The target was a DUF6082 family protein from Streptomyces, possibly a single domain of it.

Target sequence: MSANPDLAKLWTPEDMDVEEYRQLLNANQLICTLSLRDRLGLVRDGQLPFFASVVMNSDVCRRYWARFGELRAQEAEGDERAEHFTDALNRAAHAHSHEPSDAA

Starting minibinder: MRRKLSEEELRERIREAEIELEIFRRFKYYALAYLRRRRGEISAEQYEEVLEEIREFMSKYREMREELLRALA

All structures and binding outcomes here were predicted by computer, and none was measured.

## Variant 1: E16T + Y34F + L68P

In the starting binder, the first template, Glu16 formed a salt bridge with target Arg39. Tyr34 hydrogen-bonded to the target's Met16 backbone and lay against its Tyr21, while Leu68 met its Leu40. The swaps brought a predicted loss, and the variant could not be placed reliably. Proline disrupts helices, making L68P a likely but unproven culprit.

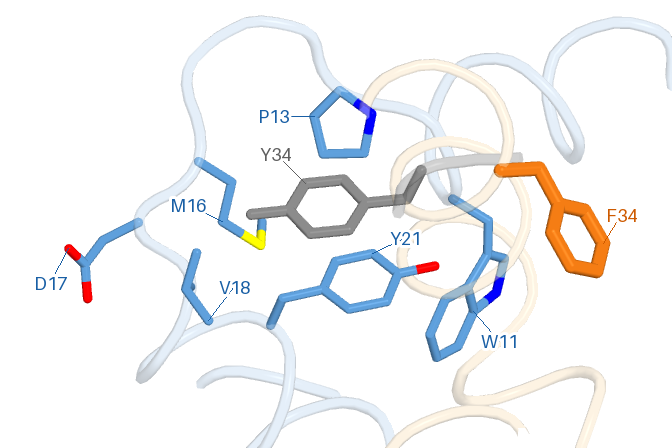
Y34F laid onto the template's pose near target Met16 and Tyr21, with the old side chain gray, the new one orange and target residues blue. Here and below, any dashes link polar atoms that lie close in one sampled model; the text goes by what most predictions agree on, which may be fewer bonds.

## Variant 2: E53Q + Y61F + M64L

Binder Glu53 paired with target Arg22, Tyr61 had no consistent partner, and Met64 rested against target Thr33 and Leu36. Predicted affinity increased, and this became the template.

Gln53 traded the salt bridge for hydrogen bonds to target Asn26 and to Arg22's side chain and backbone. Phe61 settled against target Cys32 and Leu36, while Leu64 only grazed Leu40. An amide both donates and accepts hydrogen bonds, and removing a hydroxyl eases burial of a ring, so either might have helped.

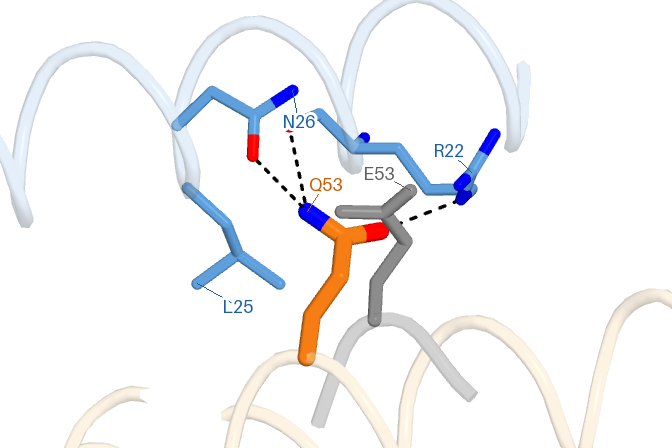
E53Q beside target Arg22, Leu25 and Asn26.

## Variant 3: Y30R

Tyr30, on the binder's first helix, leaned against target Ala8 and Trp11. The result was a large predicted loss, with no dependable binding arrangement. In this template, a flexible, charged side chain apparently could not stand in for the ring at that nonpolar patch.

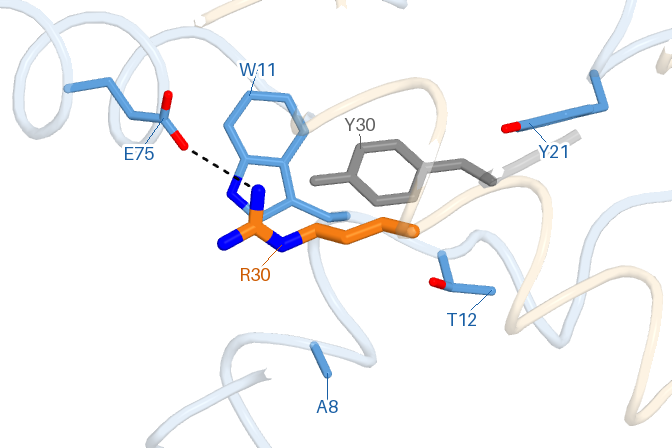
Y30R with target Ala8, Trp11 and Glu75.

## Variant 4: R13W + R26K + A31V

Binder Arg13 touched target Leu40 and the like-charged Arg81, Arg26 brushed the target's N-terminus, and Ala31 sat against its Tyr21. Predicted affinity fell sharply, and the complex was left uncertain. Extra bulk at 13 or 31 may have crowded the interface.

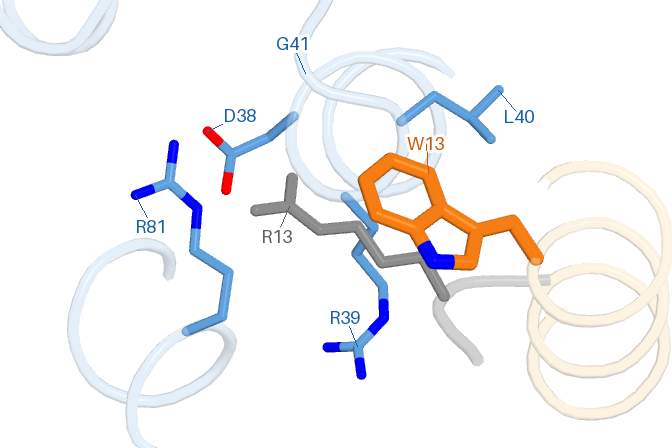
R13W near target Arg39, Leu40 and Arg81.

## Variant 5: F57Q

Phe57, on the binder's second helix, lay against target Gln29 and Cys32. This single swap gave a large predicted gain and became the template.

Gln57 hydrogen-bonded to target Asn26 and the Leu25 backbone, and its own backbone bonded to Gln29. Farther off, binder Arg13 gained a bond to the target's Leu40 backbone. The amide probably satisfied polar groups that a phenyl ring could only cover.

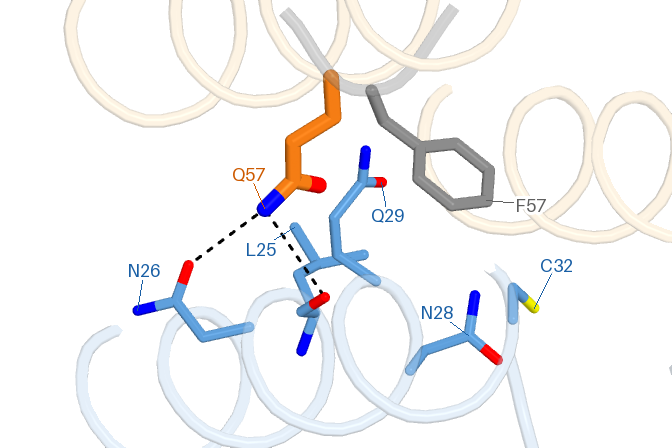
F57Q among target Leu25, Asn26, Gln29 and Cys32.

## Variant 6: R13W + Y30W + L64E

Binder Arg13 bonded to the target's Leu40 backbone, Tyr30 covered its Ala8 and Trp11, and Leu64 now met its Thr33 and Leu36. A large predicted loss followed, without a trustworthy placement. Charge beside target Leu36 was one plausible cost, and R13W had now appeared in a second steep decline, though never alone.

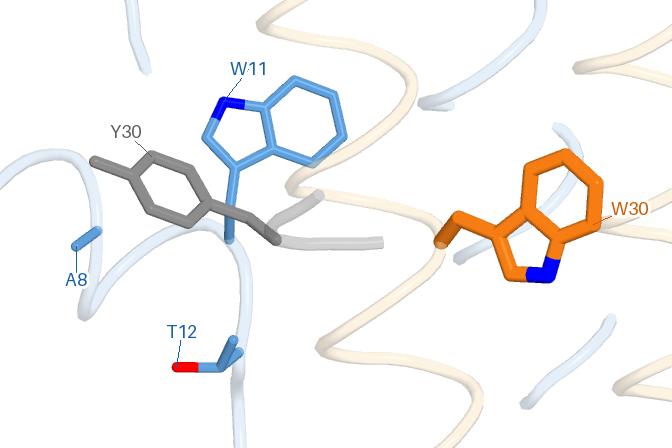
Y30W laid onto the template's pose by target Ala8, Trp11 and Thr12.

## Variant 7: Q57N

Binder Gln57 linked target Leu25, Asn26 and Gln29. Shortening it by one methylene decreased predicted affinity.

Asn57 still bonded to the target's Leu25 backbone and touched Gln29, but the hydrogen bonds to Asn26 and Gln29 disappeared. The shorter amide seemed unable to serve all these partners at once.

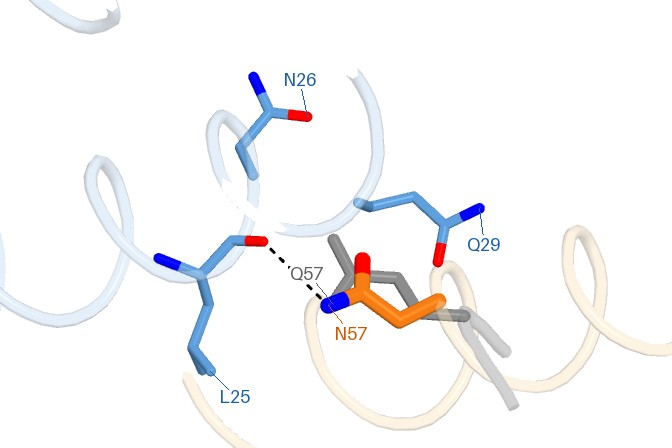
Q57N beside target Leu25, Asn26 and Gln29.

## Variant 8: I19V + F24Y + L68V

Binder Ile19 rested on target Arg39, Phe24 on Gln29 and Cys32, and Leu68 among Leu36, Arg37, Leu40 and Leu42. Predicted affinity dropped steeply.

Val19 lost regular contact, Tyr24 kept only target Cys32, and Val68 only Leu40. The smaller valines probably left nonpolar surface uncovered, although the added hydroxyl at 24 could also have contributed.

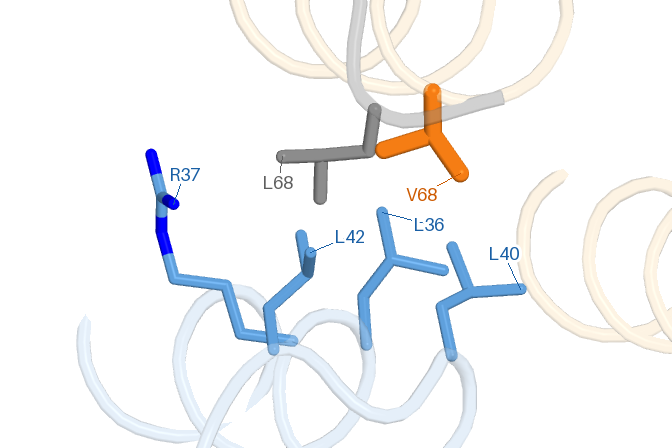
L68V with target Leu36, Arg37, Leu40 and Leu42.

## Variant 9: K28N + Y34F + Q53T

Binder Lys28 skimmed target Leu25, Asn28 and Gln29. Tyr34 touched the target's Thr12, Pro13 and Tyr21 and bonded to its Met16 backbone, while Gln53 bonded to its Arg22 and Asn26. Predicted affinity was essentially unchanged, so the template stayed.

Binder Asn28 remained marginal, Phe34 lay against target Thr12, Met16, Val18 and Tyr21, and Thr53 kept only Leu25. The hydrogen bonds from 34 and 53 looked dispensable, unless new contacts, including those of binder Phe27 with target Tyr64 and Phe68, compensated.

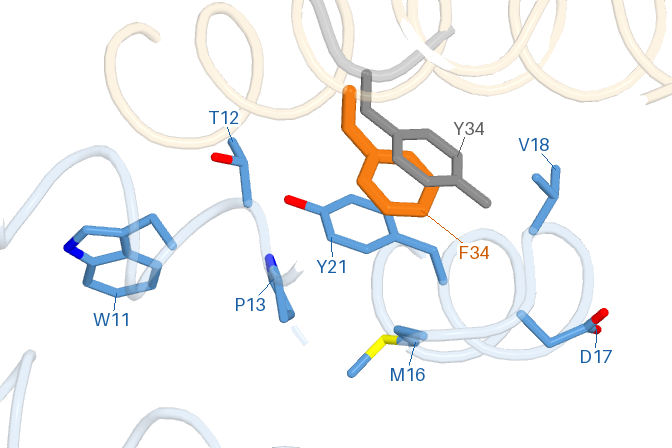
Y34F among target Thr12, Met16, Val18 and Tyr21.

## Variant 10: F27N + R37Y + V50W

Binder Phe27 nestled among target Trp11, Asn28, Cys32 and Arg72, Arg37 grazed Glu14, and Val50 touched Arg22. The predicted loss was large, and no convincing complex emerged. Replacing a well-surrounded ring with a small amide was a likely cost, as was forcing tryptophan into a valine's space.

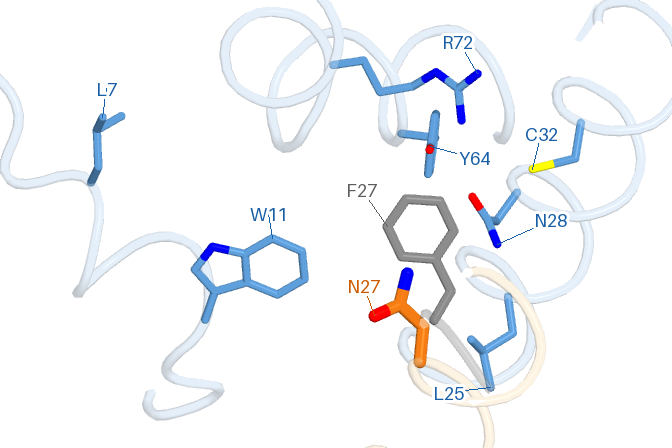
F27N near target Trp11, Asn28, Cys32 and Arg72.

## Variant 11: K28L

Binder Lys28 made only glancing contact with target Leu25, Asn28 and Gln29. Leucine left predicted affinity about level and was not kept. It merely brushed target Leu25, suggesting that this position was too peripheral for added hydrophobicity to matter.

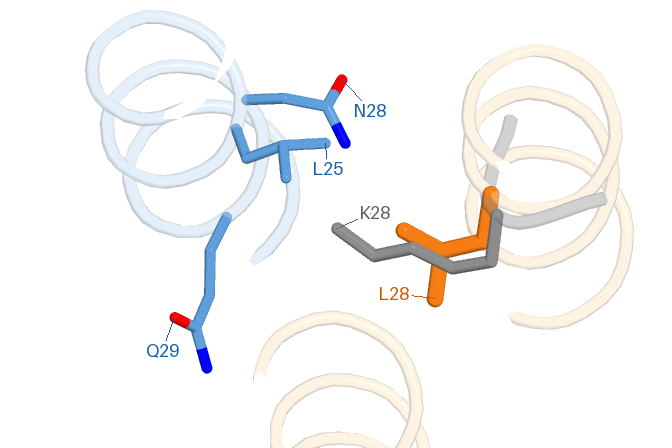
K28L near target Leu25, Asn28 and Gln29.

## Variant 12: Y30R + Q53T + Q57N

Binder Tyr30 lay against target Ala8 and Trp11, while Gln53 and Gln57 shared hydrogen bonding along the target helix from Arg22 to Gln29. Together the swaps produced a large predicted loss.

Arg30 lay along target Ala8, Lys9 and Thr12 without a salt bridge. Thr53 made no hydrogen bonds, and Asn57 bonded only to target Asn26. Shortening both glutamines probably thinned the polar network, while Arg30 gave up target Trp11 for little return.

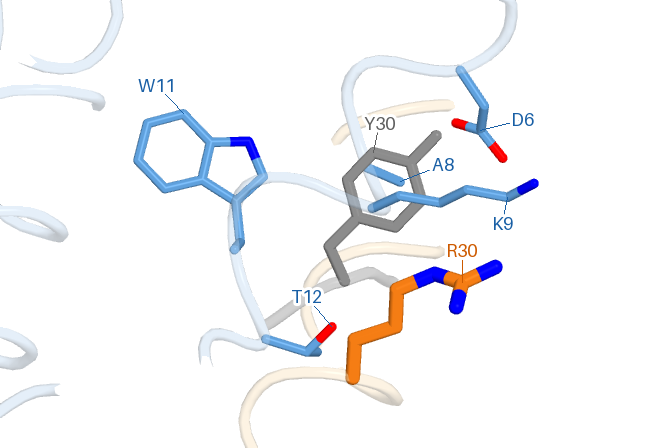
Y30R beside target Ala8, Lys9, Trp11 and Thr12.

## Variant 13: Y34L + Q53K + L72F

Binder Tyr34 sat between the target's Thr12–Met16 stretch and Tyr21, Gln53 bonded to its Arg22 and Asn26, and Leu72 touched its Leu40. Predicted affinity decreased greatly, and the binder's position became unreliable. Lys53 may have been repelled by target Arg22, and leucine may have filled the space at 34 less well than a flat ring.

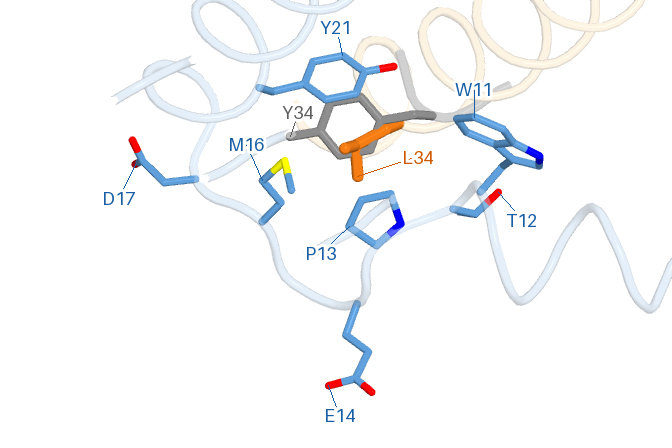
Y34L near target Thr12, Pro13, Met16 and Tyr21.

## Variant 14: Y34F + R38K + V50T

Binder Tyr34 and Arg38 both bonded to the target's Met16 backbone, and Val50 touched its Arg22. There was no appreciable predicted gain or loss, and the template was retained.

Phe34 still met target Tyr21, Lys38 bonded to the backbones of Glu14 and Met16, and Thr50 stayed against Arg22. Each swap preserved shape or charge, which probably explained the tolerance.

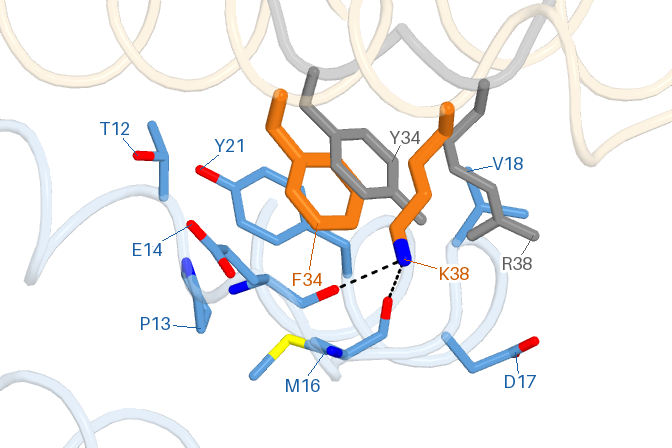
Y34F + R38K with target Glu14, Met16, Val18 and Tyr21.

## Variant 15: I19V + Y34L + R65E

Binder Ile19 touched target Arg39, Tyr34 lay against Thr12, Pro13 and Tyr21, and Arg65 hardly reached Leu36. The variant showed a large predicted loss and no credible binding geometry. I19V and Y34L had each accompanied an earlier steep decline, so both were suspects, though neither was isolated.

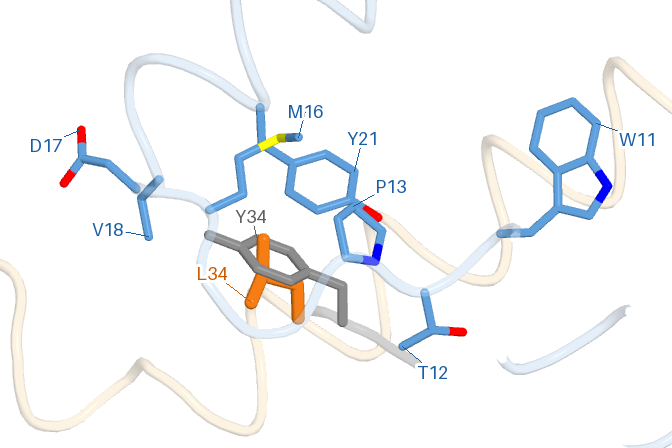
Y34L beside target Thr12, Pro13, Met16 and Tyr21.

## Variant 16: R2L + R26F + Q57Y

Binder Arg2 had no lasting target contact, Arg26 now paired with target Glu75, and Gln57 bonded to Leu25, Asn26 and Gln29. Predicted affinity fell heavily, leaving the arrangement unresolved. Tyr57 returned a ring to a site where glutamine had outperformed phenylalanine, and removing the salt bridge at 26 may have added to the cost.

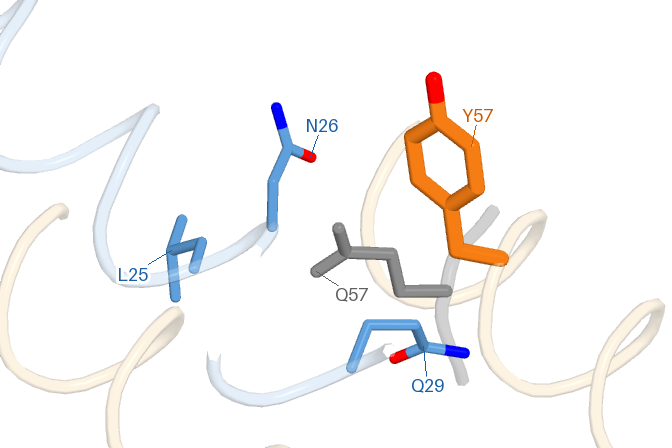
Q57Y laid onto the template's pose by target Leu25, Asn26 and Gln29.

## Variant 17: R2E + R26L + F27I

Binder Arg2 lacked a regular partner, Arg26 paired with target Glu75, and Phe27 contacted Trp11, Asn28, Cys32 and Arg72. A large predicted loss resulted, with no reliable fit. Isoleucine was nonpolar but perhaps too small to replace the ring, and the charge facing target Glu75 was gone too.

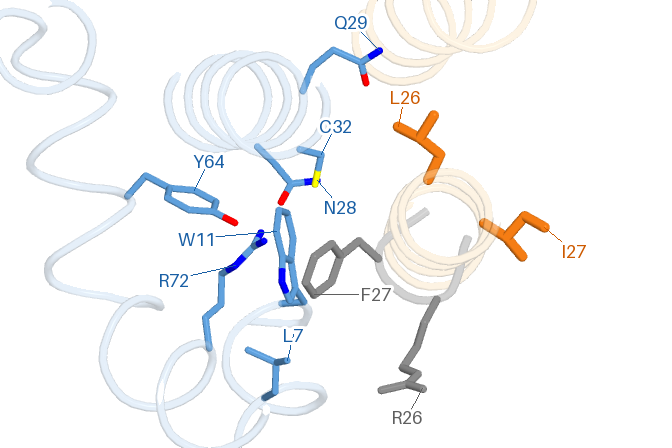
F27I + R26L laid onto the template's pose near target Trp11, Asn28, Cys32 and Arg72.

## Variant 18: E16Q + Y30R + R38K

Binder Glu16 formed a salt bridge with target Arg39 and touched Arg81, Tyr30 covered Ala8 and Trp11, and Arg38 bonded to the Met16 backbone. The combination gave a predicted gain and became the template.

Gln16 hydrogen-bonded to target Arg39, Arg30 formed a salt bridge with Glu75, and Lys38 bonded to the backbones of Glu14 and Met16. Binder Phe27 shifted toward target Tyr64 and Phe68. Arg30 had shown no such salt bridge in variants 3 and 12, so its value probably depended on context. The contacts did not reveal why it found that partner here, and no swap could be credited alone.

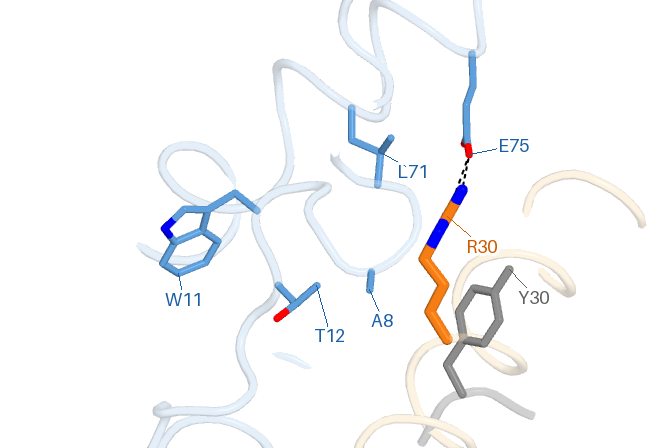
Y30R with target Ala8, Trp11, Leu71 and Glu75.

## Variant 19: K38E + E49D + L64K

Binder Lys38 bonded to the target's Glu14 and Met16 backbones, Glu49 paired with its Arg22, and Leu64 met its Thr33 and Leu36. Predicted affinity decreased sharply, and the placement was doubtful. Glutamate could not donate hydrogen bonds to the acidic loop, aspartate had less reach, and lysine put charge on a largely nonpolar patch. Any of these might have been responsible.

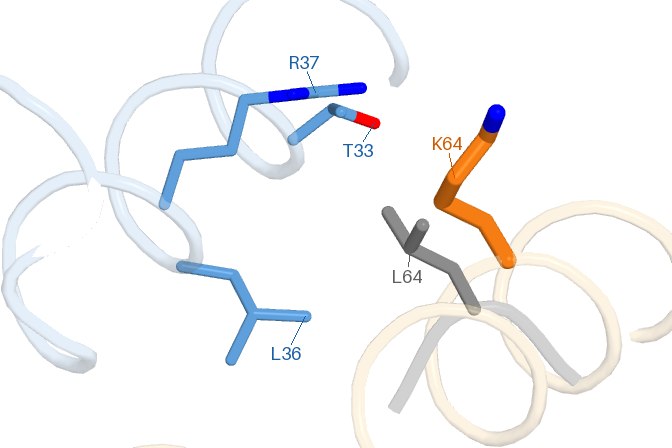
L64K beside target Thr33, Leu36 and Arg37.

## The design and its target

Variant 18 was the best overall, with a confidently modelled interface and a large predicted gain over the start. It carried E16Q + Y30R + R38K + E53Q + F57Q + Y61F + M64L.

Final sequence: MRRKLSEEELRERIRQAEIELEIFRRFKYRALAYLRRKRGEISAEQYEEVLEQIREQMSKFRELREELLRALA

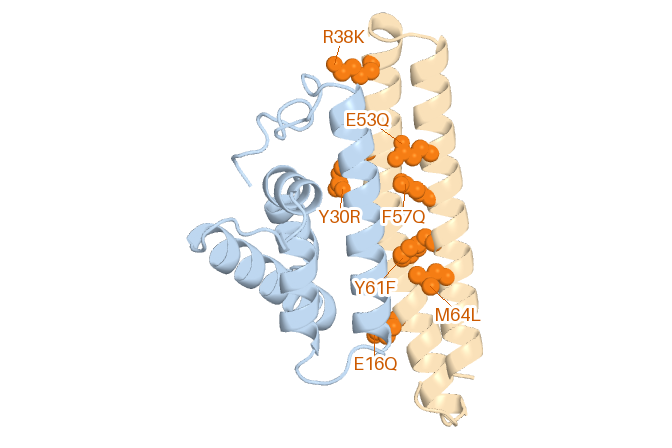
The final complex, with the target pale blue, the binder pale orange and side chains that differ from the start as orange spheres.

The predictions most clearly favored glutamine at binder position 57, facing target Leu25, Asn26 and Gln29, where it beat both phenylalanine and asparagine. Gln53 extended that polar network, although a variant with threonine there held level.

Elsewhere the favored designs covered the target with nonpolar side chains: Phe24 and Phe61 at target Cys32, Phe27 at target Tyr64 and Phe68, and leucines at 64, 68 and 72 along the target's Leu36–Leu42 patch. Binder position 34 appeared to need an aromatic ring against target Tyr21, with the hydroxyl optional, while position 28 was permissive.

Around these contacts, the best design offered Gln16, Ile19 and Glu20 to target Arg39, Glu49 to target Arg22, and Arg13 to the target's Leu40 backbone. Its Arg37 and Lys38 met the target's Glu14–Met16 loop. Arginine at 30 was favored only in the variant where it reached target Glu75.

The predictions argued against charge at binder position 64, an acid at 38, proline or valine at 68, valine at 19, tryptophan at 13, and removal of Arg26 or the rings at 27 and 34. These cautions came from combined swaps and were less certain than the lesson at 57.